Q: A phenylalanine on a loop, beside histidine-bearing helices, marks this site on a DinB superfamily protein from Bacteroidota. The binder is an antibody Fv.

Target: MTTEFTQLFSRDLDRLQAEIQAFRKESNLWMTKGDIKNSAGNLCLHLMGNLRTYIGRNMGSYAYVRDRDAEFALKDIPAEIVLNQIKETKALVVATLTQMAPEDLEAPHKEEVFGYAMSNRYFLLHLLAHLSYHLGQINYLRRVLEE

Starting design: VH: EVQLVQSGPELKKPGASVKVSCKASGYPDDDYGMNWVRQAPGQGLEWMGWILVIFGEITYADDFKGRFVFSLDTSVSTAYLQISSLKAEDTAVYYCERINPISNWGQGTLVTVSS VL: DIQVTQSPSSLSASVGDRVTITCITSTDIGKSLNWYQQKPGKVPKLLISGASSLQPGVPSRFSGSGSGTDFTLTISSLQPEDVATYYCLQASREGSTFGQGTKVEIK

Here is the predicted structure of the unmutated complex.
């Protein structure tokens, strides 16, 4: 299971890199339209804070103080900085997952994120779905803003 | 900081319907669970059920299967509780609670059902 | 259909007293038990998740313990602001159940 998680998170973080790079106008990373509440840039910051926290910090040894408010409030960060942060997040996720023992997957996650207990294995499945969900939002928002 | 703002108090007759809203304000995100909790006057808390926002997974407590319906409108960051065929015993304060992983509560919505 | 029995239903204690509240579940739930506080006229507040994990901003005089079927909330030194009704919640993906509550008052 850790091999499959490592492969799929790597694939989808590479896709996140590609989606950010595909923006032709850098300012569109920080724009919304209509009733859409989160920019592509903010969704990307959110994904990185989410994965650094729940995989890197909670399943590994990464020292991280999450600022969730900043993930949604920061604006106009240069695309090069965002792209470097995606690379760092990918490296952290891969390192953490490759070091996990099989019994660590079945252990309860150290936080009850939704108010109930989950195994690390179940929560990793959730986190992969969450990454894919926001990737879809980023892809569509880019297409709307850049047409 | 996320805040949950619920719709105002409702006065209804038996047999009517009511729809309570719970709107997330502050920064919008859709990676959380939303619980519904009831408290009749002078009574304890009752867990009614929950909805996981991203995936729309709903669980109702046994006593709340039927007349109670949870729904979401993610375009306006609002969860809804609809109660049909209101009975006098539905008189209560209805709370929404968001967890991810910090617990935030709405202010409560008093629904009064009387003839 | 997990039953949760919370005791006592009420208690009265002096400032500085140690207060203990118990929840017993009908089946083994591991550590999936949360504790909530509701002050008079206020909305509930999560104090403890996972039987023993204090929420941010919760005073250290609050502690939780237990696993399986027997769970305890302890207030090591009761303060006037701790006057409230306390509830345990058995929580799972398949459903949750509140205890009936324990009303804590100052003598």

How should I read the results?

A: Every structure and binding outcome here is computed, not measured. Numbering is sequential along each chain. H: and L: mark the binder's heavy and light chains, and unprefixed residues are the target's. Each trial modifies the template, the best design so far.

Q: Is H:isoleucine 54 to leucine an upgrade?

A: Yes, a predicted upgrade, and it becomes the template. In CDR-H2, isoleucine rests against His130 and Tyr133, while leucine keeps only Tyr133, which H:Asp30 leaves. The contacts don't explain the gain.

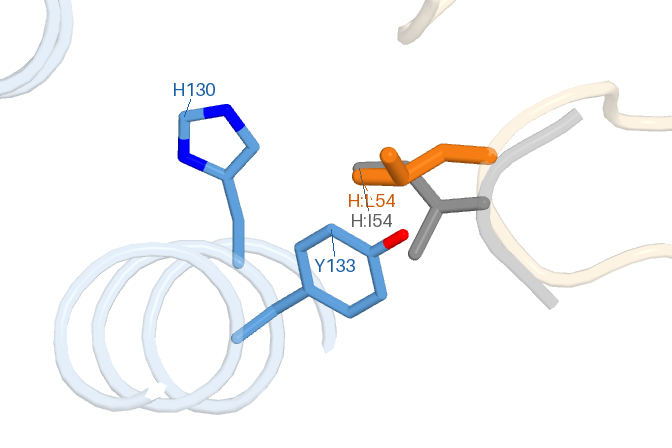
H:isoleucine 54 to leucine, old side chain gray and new orange, with target His130 and Tyr133 in blue. Each close-up shows one of several predicted models, with close polar atoms joined by dashes; the text counts only contacts that most of the models share.

Q: Would H:proline 28 to alanine with H:glycine 33 to leucine beat the template?

A: Most likely, yes, and both carry forward. In CDR-H1, alanine gives up proline's Phe72 contact and backbone hydrogen bond to Asn38. Glycine only grazes Phe114, but leucine packs against it and Tyr116, replacing H:Trp50 on the latter. Covering these rings plausibly helps, though this trial cannot divide the credit.

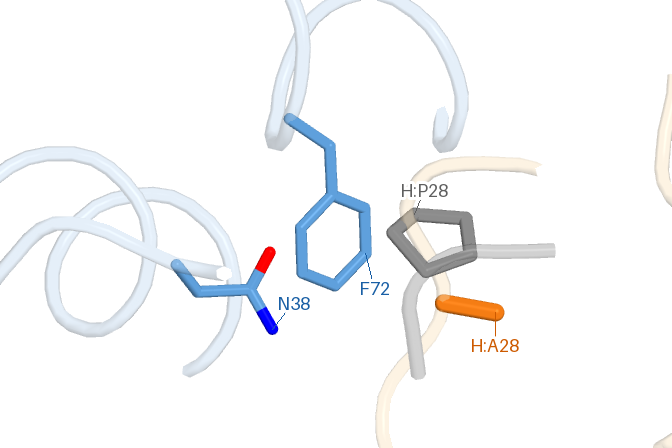
H:proline 28 to alanine, with Asn38 and Phe72.

Q: Do H:tyrosine 32 to leucine and L:asparagine 34 to arginine make a stronger partner?

A: No, a far weaker one is predicted. H:Leu32 loses tyrosine's faint touch on Phe114. In CDR-L1, arginine loses asparagine's hydrogen bond to the Gly115 backbone, perhaps being too long. Either could be responsible.

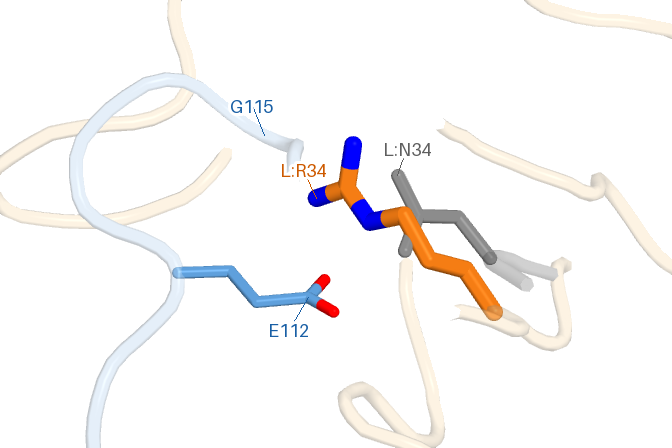
L:asparagine 34 to arginine, with Glu112 and Gly115.

Q: Is H:aspartate 31 to lysine with H:leucine 33 to tryptophan bad news?

A: Yes, very bad news in the prediction, which yields no reliable binding arrangement. Aspartate hydrogen-bonds to His126 and lies against His130 and Phe114, next to leucine's aromatic contacts. Reversed charge or added bulk could disrupt this patch.

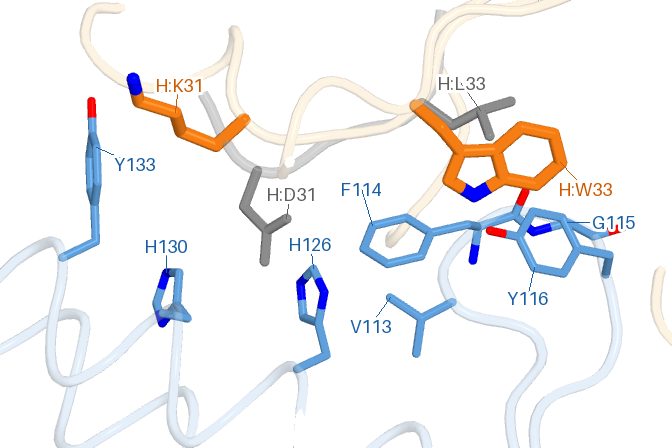
H:aspartate 31 to lysine and H:leucine 33 to tryptophan, overlaid on the earlier pose, with Phe114, Tyr116, His126 and His130.

Q: Would H:aspartate 31 to serine with L:arginine 93 to methionine hurt the grip?

A: Yes, predicted binding weakens sharply. Serine loses the His126 bond and only brushes the surrounding rings, while methionine in CDR-L3 preserves arginine's packing against Tyr116 and Tyr122. That makes losing aspartate the likelier cause.

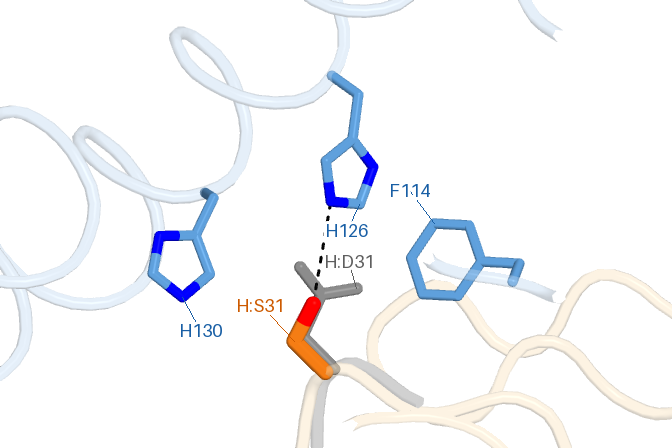
H:aspartate 31 to serine, with Phe114, His126 and His130.

Q: What is the impact of H:asparagine 100 to valine with L:serine 92 to tyrosine?

A: Strongly negative, most likely. In CDR-H3, valine drops asparagine's hydrogen bonds to Tyr54 and Arg68 and offers little packing in return. L:Tyr92 finds no lasting partner where serine skims Tyr116. The blame cannot be separated.

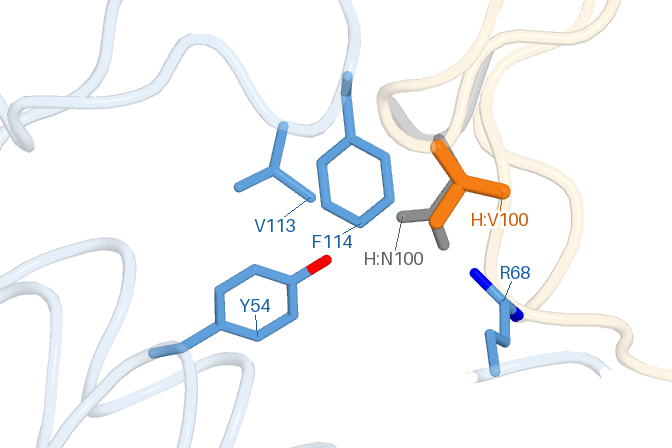
H:asparagine 100 to valine, with Tyr54, Arg68, Val113 and Phe114.

Q: Is H:alanine 28 to leucine with H:aspartate 29 to histidine an upgrade?

A: No, a predicted downgrade. Leucine gains contact with Lys37 and Asn38. Histidine reaches Arg68 and Phe72, but forfeits aspartate's Arg68 salt bridge and hydrogen bonds to His46 and His134. The lost negative charge may outweigh the added packing.

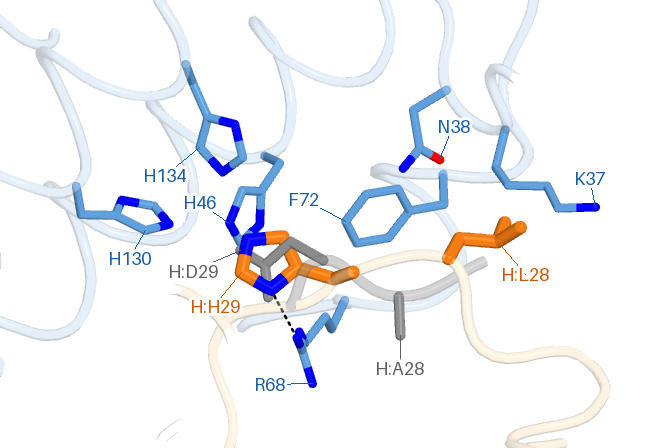
H:alanine 28 to leucine and H:aspartate 29 to histidine, with Lys37, Asn38, His46, Arg68, Phe72 and His134.

Q: Would H:proline 101 to asparagine beat the template?

A: Probably not; they come out even, so proline stays. Asparagine retains the Val113 packing and adds hydrogen bonds to Tyr54 and, through the backbone NH that proline lacks, to Val113. H:Asn100 loses its backbone bond to Arg68, possibly offsetting the gain.

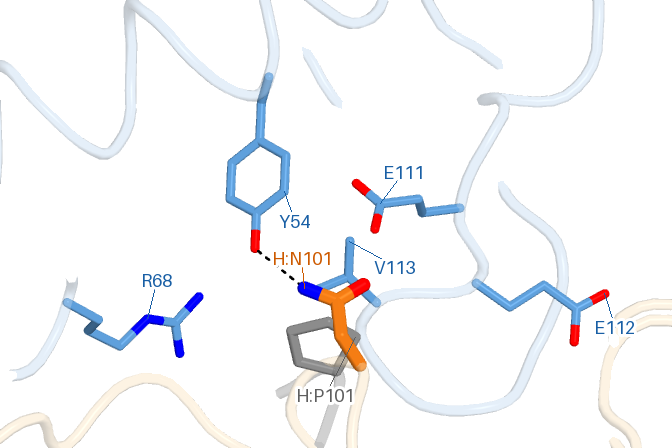
H:proline 101 to asparagine, with Tyr54, Arg68 and Val113.

Q: Does H:leucine 33 to glycine with H:proline 101 to asparagine give a stronger partner?

A: No, a weaker one is predicted. Asparagine again bonds to Tyr54 and Val113, but glycine surrenders leucine's packing against Phe114 and Tyr116. Since asparagine alone is neutral, the loss points to the missing leucine, even with H:Trp50 returning to Tyr116.

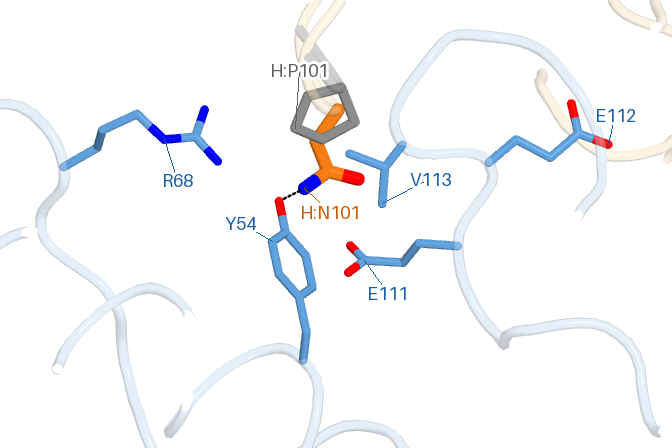
H:proline 101 to asparagine, with Tyr54, Glu111 and Val113.

Q: Is L:alanine 91 to tyrosine bad news?

A: Yes, a large predicted loss. Alanine lightly touches Gly115 and Tyr116; tyrosine presses on both and hydrogen-bonds to Glu112. However, L:Asn34 loses its Gly115 bond and L:Gly50 its Glu112 bond, suggesting that the ring crowds out its neighbours.

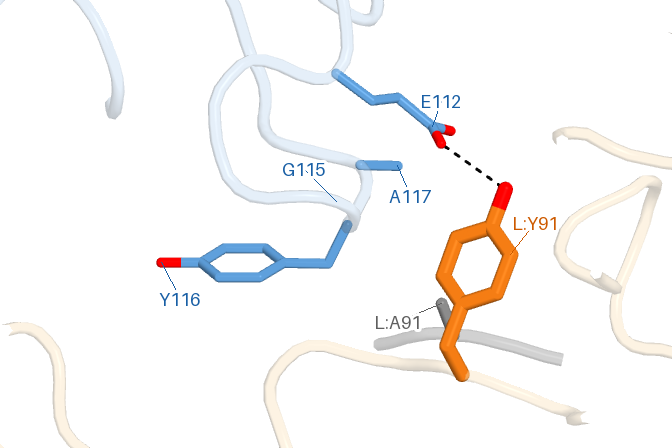
L:alanine 91 to tyrosine, with Glu112, Gly115 and Tyr116.

Q: Would H:asparagine 100 to leucine with H:proline 101 to asparagine hurt the grip?

A: No, predicted binding improves, and both enter the template. Leucine trades hydrogen bonds for packing against Arg68. H:Asn101 takes over the bonds to Tyr54 and Arg68, also reaching Glu111 and the Val113 backbone. Asparagine there is neutral alone, so leucine may free those polar partners for it.

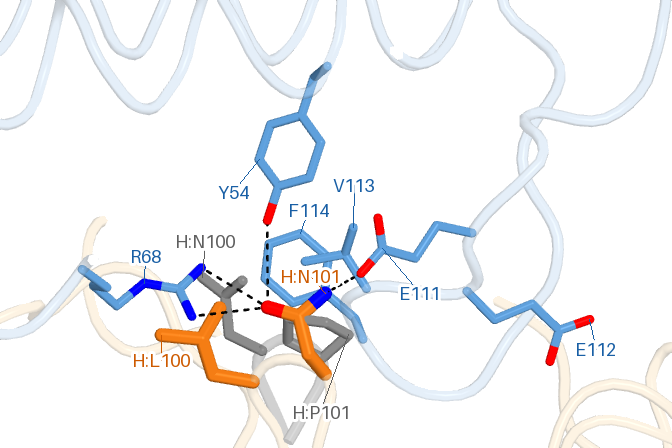
H:asparagine 100 to leucine and H:proline 101 to asparagine, with Tyr54, Arg68, Glu111 and Val113.

Q: How do H:leucine 33 to glycine and H:asparagine 101 to aspartate affect binding?

A: Negatively, most likely. Glycine again sheds the aromatic packing. Aspartate forms a salt bridge with Arg68, but puts negative charge beside Glu111, where asparagine makes a hydrogen bond. Glycine may account for the loss, leaving aspartate's effect uncertain.

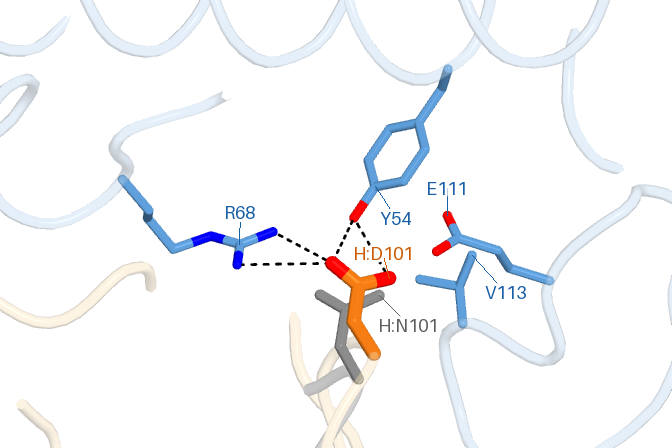
H:asparagine 101 to aspartate, with Tyr54, Arg68, Glu111 and Val113.

Q: Is H:tyrosine 32 to arginine an upgrade?

A: No, a steep predicted downgrade. Both side chains only skim Phe114, yet neighbouring H:Asp31 loses its Phe114 packing and His126 bond. Tyrosine may support the loop's shape, which would also fit the poor result for the pair containing H:Leu32.

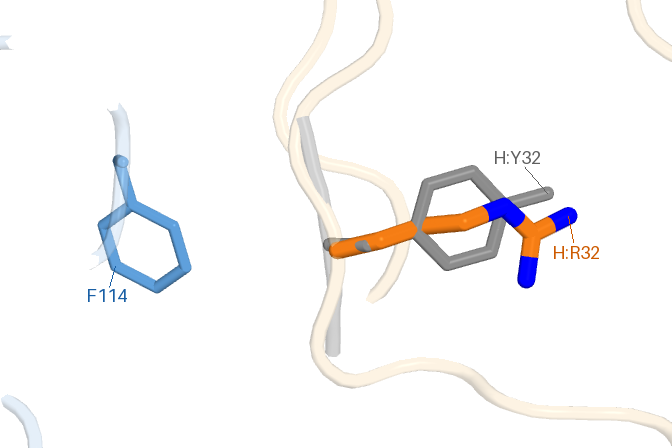
H:tyrosine 32 to arginine, with Phe114.

Q: Would H:tyrosine 27 to tryptophan with L:serine 92 to phenylalanine beat the template?

A: Probably not; it falls far short. Tyrosine grazes Lys37, whereas tryptophan settles against Asp69 and Phe72, and H:Ala28 loses its contacts with Asn38 and Phe72. L:Phe92 gives up serine's light touch on Tyr116. Both variants with a ring there fare badly, though each includes another replacement.

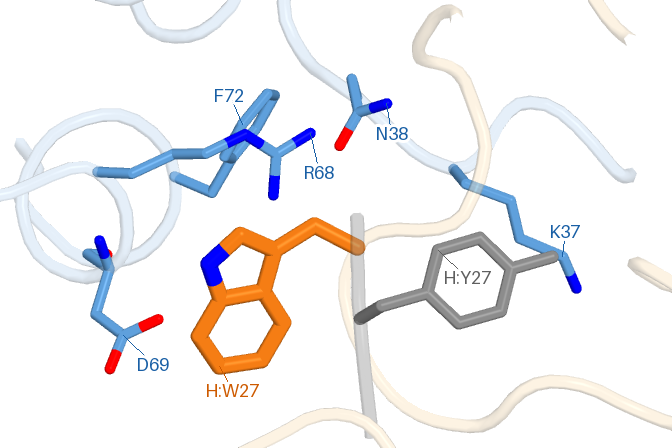
H:tyrosine 27 to tryptophan, with Lys37, Asp69 and Phe72.

Q: Does H:leucine 52 to methionine give a stronger partner?

A: No, an equivalent one is predicted, so leucine stays. Both pack against Phe114, which seems to accept either nonpolar chain from this CDR-H2 position.

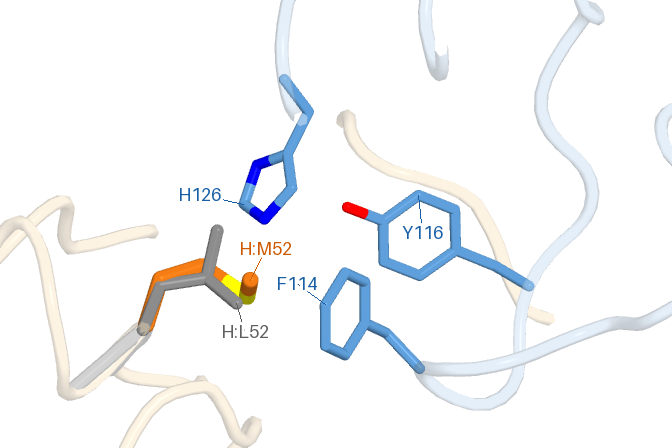
H:leucine 52 to methionine, with Phe114, Tyr116 and His126.

Q: Which design is best overall?

A: The one carrying H:Ala28, H:Leu33, H:Leu54, H:Leu100 and H:Asn101. Its predicted binding is far better than the start's, with a confidently modelled interface.

Final design: VH: EVQLVQSGPELKKPGASVKVSCKASGYADDDYLMNWVRQAPGQGLEWMGWILVLFGEITYADDFKGRFVFSLDTSVSTAYLQISSLKAEDTAVYYCERILNISNWGQGTLVTVSS VL: DIQVTQSPSSLSASVGDRVTITCITSTDIGKSLNWYQQKPGKVPKLLISGASSLQPGVPSRFSGSGSGTDFTLTISSLQPEDVATYYCLQASREGSTFGQGTKVEIK

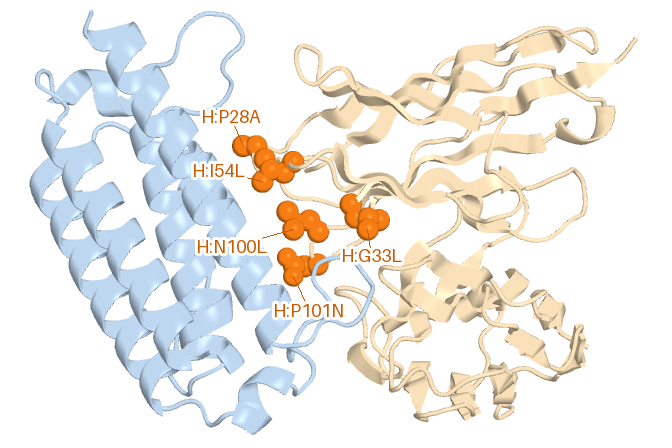
The final complex, target pale blue and binder pale orange, with side chains that differ from the start as orange spheres.

Q: What does this target want from a binder?

A: The predictions favor nonpolar cover for its aromatic rings: H:Leu33 on Phe114 and Tyr116, H:Ile99 and either leucine or methionine at H:52 on Phe114, and H:Leu54 with H:Phe55 on Tyr133. On the polar side, they favor H:Asp29 at Arg68, H:Asp31 at His126, and H:Leu100 paired with H:Asn101, whose neutral amide bonds to Tyr54, Arg68 and Glu111.

They also favor keeping H:Tyr32, L:Asn34 on the Gly115 backbone, and a small L:Ala91. Avoid arginine at H:32, tyrosine at L:91 and glycine at H:33. On weaker evidence from paired replacements, avoid rings at L:92 and removing either aspartate. New contacts tend to disappoint when they displace existing hydrogen bonds.